# Editing a minibinder against a DNA repair methyltransferase

The surface this binder covers is a mostly helical patch, where arginines flank a stretch of phenylalanine, methionine, leucine and alanine. It belongs to an echinoderm methylated-DNA--protein-cysteine methyltransferase. Every structure and outcome here comes from computation, and nothing has been measured.

Target sequence: MMKSTNNAVRCSLQLLQLSTPIGPVKVTGCDQGIHEIKLTPTDKAPCGKLRSVTIDGEERKQDLSGPLKECLGWLESFFKDASSIASLPLPPLHMTGIKSGSFMDKVLHSMDDIVPVGKTITYKNLAIEMENPRAARAVGLAMARNPLPIVIPCHRVTSSDGTLNKYISGVCVKRWLLEHEGAI

Starting binder, 90 residues: DEEEEELERLKQEFAEVLRIFPEIYQEIKNANNKEDKEELFEEAKVYAELILDMFSNARNSGDDEIKKMLKDFAKSVIKILAKIRDLFDQ

The target's F103, M104, A138 and L141 form the nonpolar middle of the patch, with R134, R137 and R145 around them. The binder meets it with two helices. The first carries positions 13 to 27, and the second carries positions 36 to 60. Each edit changes the binder, and each trial is built on and compared with the best design so far.

Trial 1. The edits are Y to F at position 47 and N to Q at position 60. Y47 lies against the target's R137, A138 and L141, while N60 has no steady partner. Predicted binding is much stronger, and both edits carry forward. F47 keeps the same neighbors and Q60 only grazes the target's N7, so the contacts do not explain the gain or say which edit supplies it.

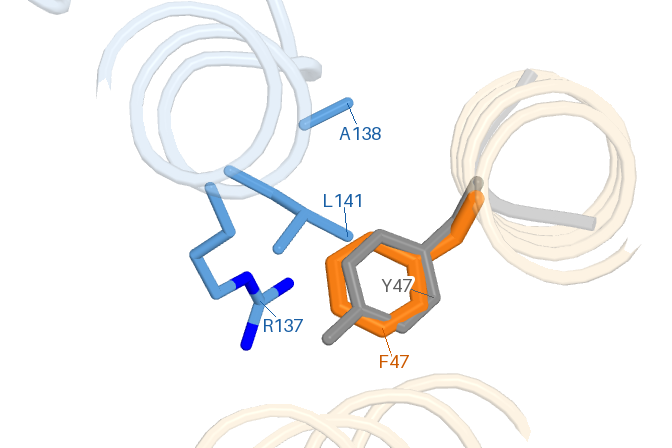
Y to F at position 47 beside R137, A138 and L141, with the old side chain gray, the new one orange and target residues blue. Throughout, dashed lines are the polar contacts of just the one model drawn; the text counts only contacts that most of the models share.

Trial 2. Next come E to Q at position 43 and V to L at position 46. E43 forms a salt bridge with the target's R137, and V46 touches F103 and A138. The pair is predicted to weaken binding greatly and is dropped. Q43 hydrogen-bonds to R137 and the R134 backbone, and L46 touches only F103. Losing the charge pair is a plausible cost, though this trial cannot separate the edits.

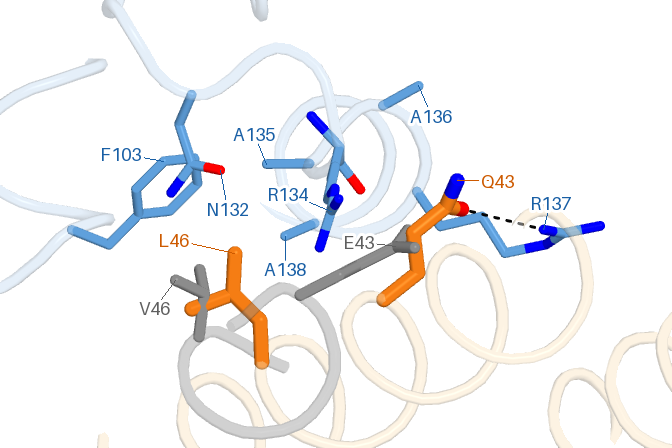
E to Q at position 43 and V to L at position 46, near the target's F103, R134, R137 and A138.

Trial 3. This trial makes E to H at position 13 and F to Y at position 47. E13 pairs with the target's R145, and F47 rests against R137, A138 and L141. The design underperforms badly in silico. Y47 keeps those contacts, but H13 merely brushes L141 and R145. The missing salt bridge may contribute, as may a lost hydrogen bond from the binder's E49 to the F103 backbone.

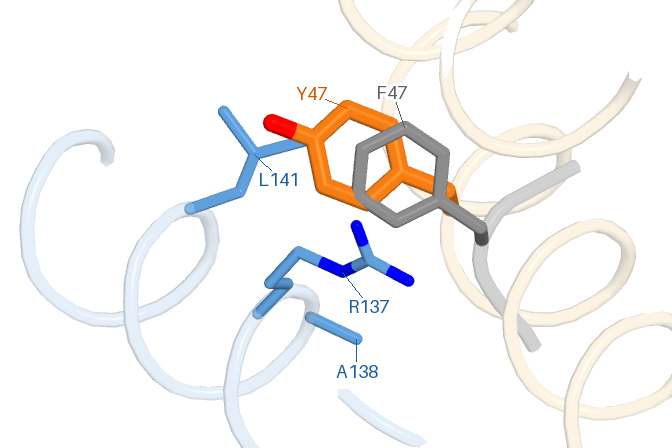
F to Y at position 47, with the target's R137, A138 and L141.

Trial 4. A lone edit, E to I at position 13, replaces the glutamate paired with the target's R145. Predicted binding is weaker. I13 makes only glancing contact with L141, so it seems to give up a charge interaction for very little nonpolar contact.

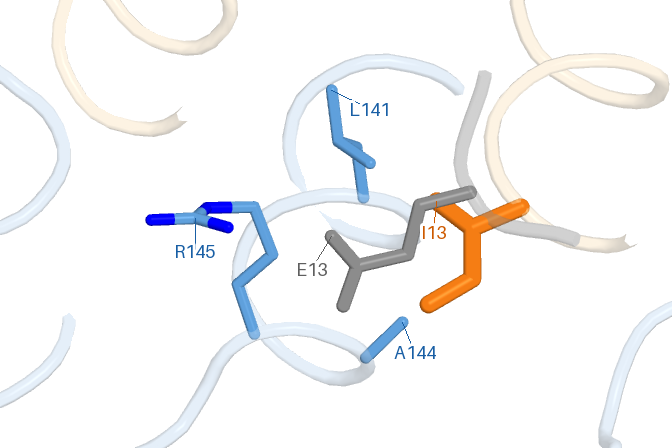
E to I at position 13, near the target's L141, A144 and R145.

Trial 5. The edit is L to F at position 50, where leucine nestles among the target's F103, M104, A138 and L141. It is computed to be unfavorable. F50 touches L141 and R145 but leaves the other neighbors behind, suggesting that the large, rigid ring does not fit where leucine sits.

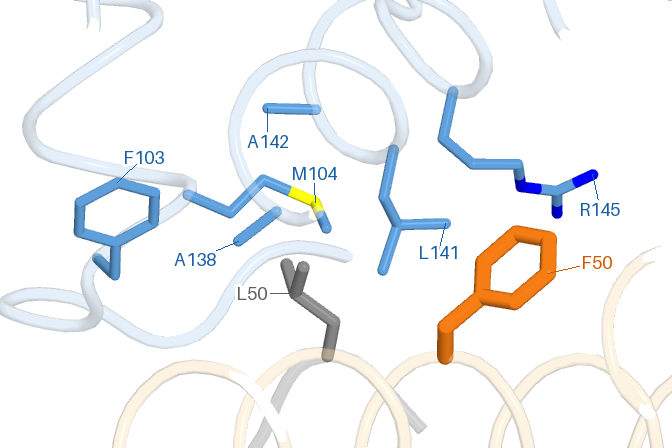
L to F at position 50, amid the target's F103, M104, A138, L141 and R145.

Trial 6. Here V to L at position 46 is made alone, replacing the valine against the target's F103 and A138. It is predicted to strengthen binding and is kept. L46 stays against F103 and reaches N132, probably helped by its extra length. The binder's I24 and E43 gain contacts with R137, while the salt bridge from E13 to R145 disappears. This result points to Q43 as the likely problem in trial 2.

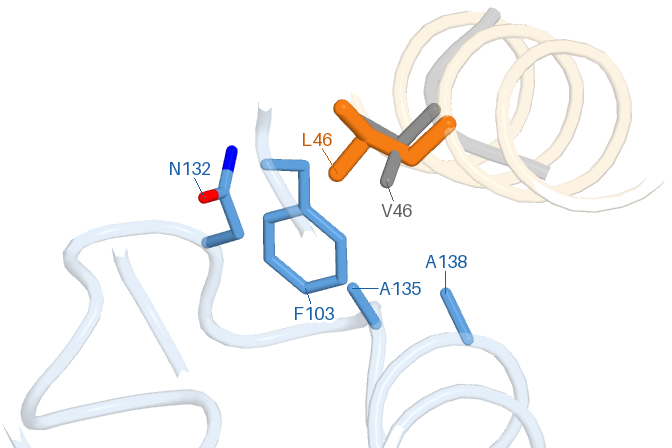
V to L at position 46, beside the target's F103, N132 and A138.

Trial 7. E to Q at position 43 now accompanies L to V at position 50. E43 holds the target's R137 by a salt bridge and hydrogen-bonds to the backbone of R137 and A138. L50 touches F103, M104, A138, L141 and A142. The combination is predicted to be very damaging. Q43 still hydrogen-bonds to R137 but has no charge, and the shorter V50 reaches only M104 and L141. Both losses could matter.

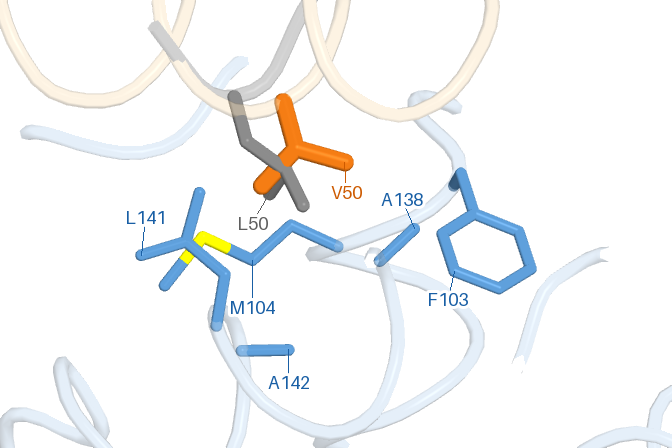
L to V at position 50, with the target's F103, M104, A138, L141 and A142.

Trial 8. The edits are I to E at position 20 and M to H at position 54. I20 leans on the target's R137, and M54 on L141 and R145. Predicted binding is far weaker, even though E20 gains a salt bridge with R137 and H54 a hydrogen bond to R145. H54 loses L141, and the binder's L40 and F47 also shed contacts, so poorer packing may outweigh the new polar bonds.

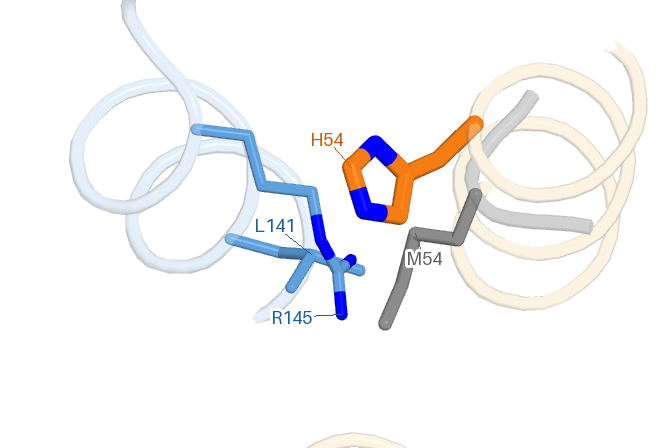
M to H at position 54, beside the target's L141 and R145.

Trial 9. V to D at position 17 comes with N to F at position 57. V17 touches the target's L141, while N57 only skims G97 and R145. Together they underperform in silico. D17 pairs with R145, and F57 settles against T96 and G97. These gains may not repay the loss of nonpolar cover on L141, but neither edit is isolated.

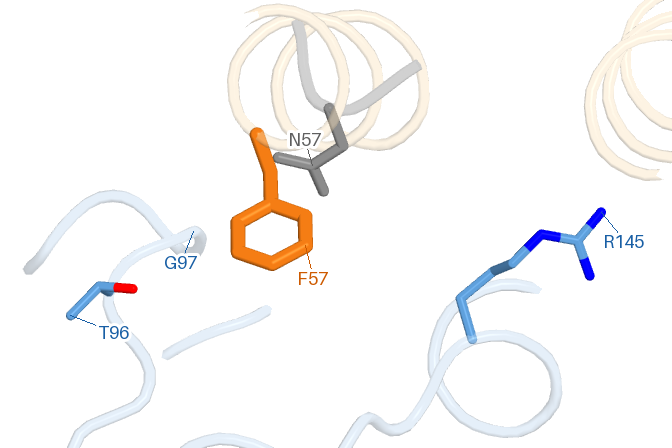
N to F at position 57, near the target's T96, G97 and R145.

Trial 10. This trial combines E to H at position 13 with L to V at position 50. E13 now hardly reaches the target's A144 and R145, while L50 fills the nonpolar middle. The pair is computed to be unfavorable. H13 makes closer contact with A144 and R145, but V50 loses F103 and A138, again suggesting that valine is too short.

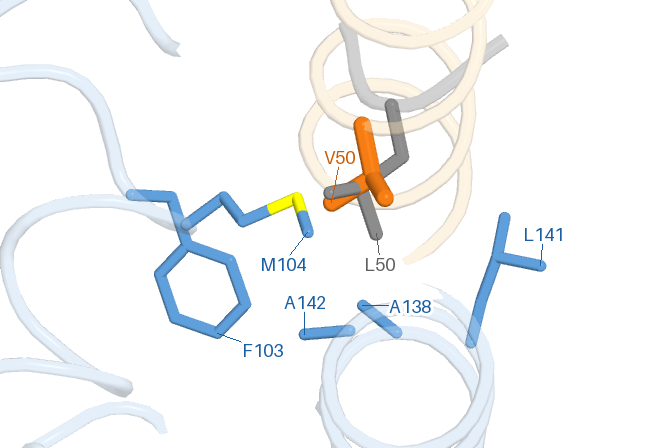
L to V at position 50, facing the target's F103, M104, A138, L141 and A142.

Trial 11. The edits are L to E at position 40, which rests on the target's R134, and L to H at position 46, which touches F103 and N132. They are predicted to weaken binding sharply. E40 gains salt bridges with R134 and R137, and H46 hydrogen-bonds to N132 while staying against F103. However, the binder's V17 and M54 lose L141, and I24 loses R137. As in trial 8, polar bonds may be coming at the expense of fit.

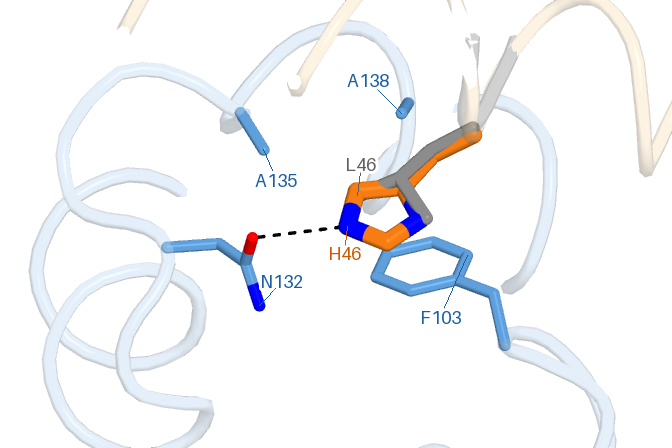
L to H at position 46, near the target's F103, N132, A135 and A138.

Trial 12. F to Y at position 47 is paired with M to Y at position 54. F47 touches the target's R137, A138 and L141, and M54 spans L141 and R145. Predicted binding is weaker. Y47 keeps the same neighbors, whereas Y54 retains only R145. A ring may suit position 54 less well than flexible methionine, though the hydroxyl added at 47 could also contribute.

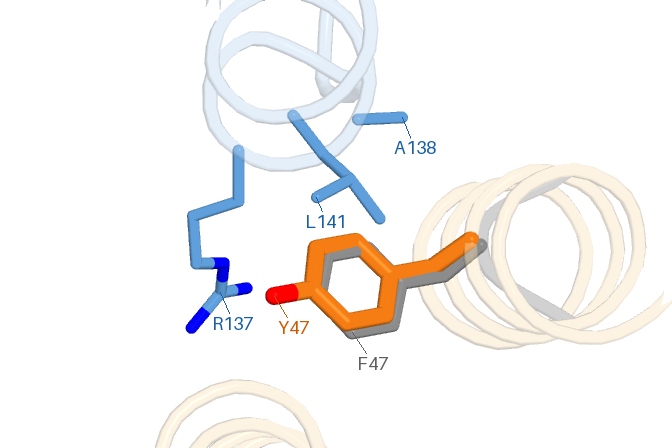
F to Y at position 47, against the target's R137, A138 and L141.

Trial 13. This time F to Y at position 47 comes with I to E at position 20. Both old residues touch the target's R137, and F47 also meets A138 and L141. The design outperforms the best design so far in silico, and both edits carry forward. Y47 preserves the ring's contacts, while E20 stays against R137 and adds a salt bridge with K166. That charge pair is a plausible source of the gain, although neither edit is tested alone.

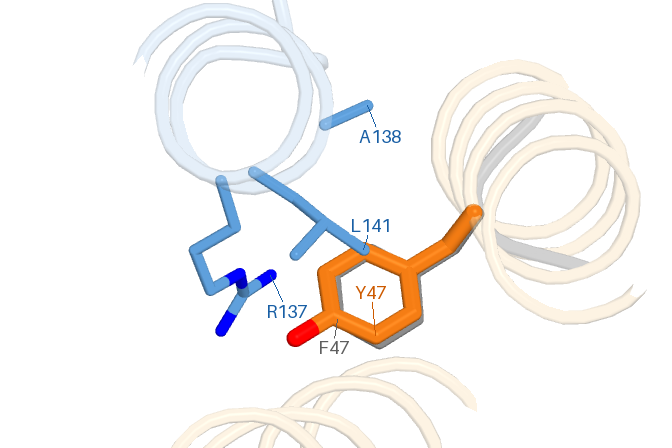
F to Y at position 47, alongside the target's R137, A138 and L141.

Trial 14. The edits are L to V at position 50, in the nonpolar middle, and M to H at position 54, which now touches only the target's R145. The result is computed to be strongly unfavorable. V50 loses A138 but keeps its other neighbors, and H54 remains against R145. These modest differences do not explain so large a drop.

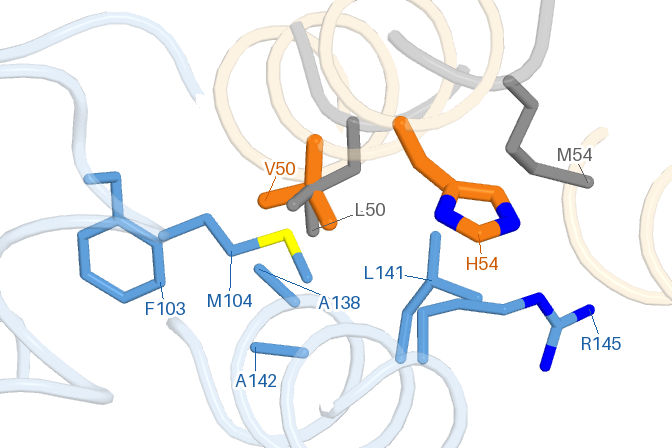
L to V at position 50 and M to H at position 54, with the target's F103, M104, A138, L141, A142 and R145.

Trial 15. M to H at position 54 is made alone, replacing the methionine beside the target's R145. Predicted binding is much weaker. H54 still touches R145, but the binder's V17 loses L141. A rigid, polar ring may fit poorly along the arginine and disturb nearby packing. This edit could account for much of the loss in trials 8 and 14.

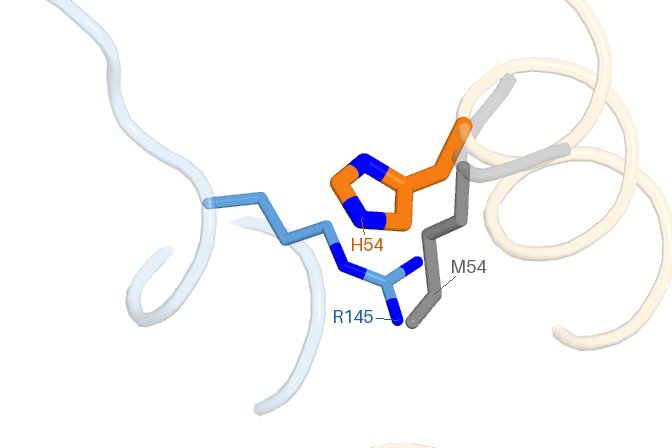
M to H at position 54, next to the target's R145.

Trial 16. The edits are D to S at position 53 and N to F at position 57. D53 just brushes the target's R145, and N57 grazes G97 and R145. The pair is predicted to be highly damaging. Neither new residue finds a steady partner, and the binder's E20 loses contact with R137. Removing a negative charge near R145 may hurt, but the contacts leave the size of the loss unexplained.

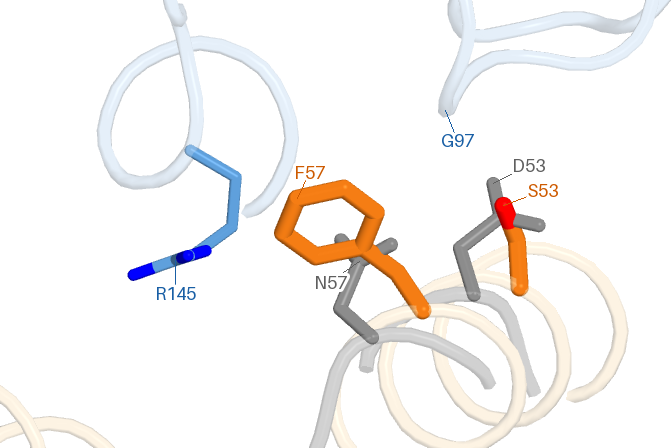
D to S at position 53 and N to F at position 57, near the target's G97 and R145.

The best design overall comes from trial 13. It differs from the start by I to E at position 20, V to L at position 46 and N to Q at position 60, with tyrosine restored at 47. Its interface is modelled with confidence, and its predicted binding is much stronger than at the start.

Final binder: DEEEEELERLKQEFAEVLREFPEIYQEIKNANNKEDKEELFEEAKLYAELILDMFSNARQSGDDEIKKMLKDFAKSVIKILAKIRDLFDQ

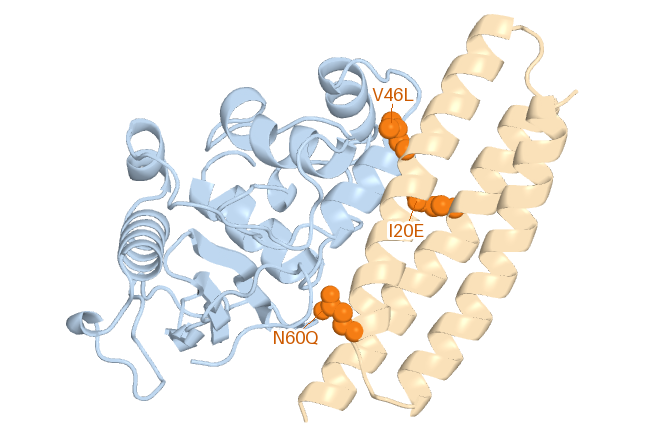
The final complex, with the target pale blue, the binder pale orange and side chains that differ from the start shown as orange spheres.

For this target, the predictions favor a nonpolar center with acidic residues around it. In the center, they favor leucine at binder position 46 against the target's F103 and N132, and leucine at 50 among F103, M104, A138, L141 and A142. Position 47 takes an aromatic ring over R137, A138 and L141, with no clear preference between F and Y. V17 covers L141, and methionine at 54 lies along R145.

Around that center, the predictions favor glutamate at 43, which engages both the charge and the backbone of the target's R137. In the final model, the binder's E27 also pairs with R137, D36 with R134, and E16 and E20 with K166, though these are not tested individually.

The predictions argue most directly against F at 50, H at 54 and I in place of E13. Every combination containing Q43, V50, F57 or H13 also underperforms in silico. Above all, they caution against trading nonpolar packing for an extra salt bridge or hydrogen bond.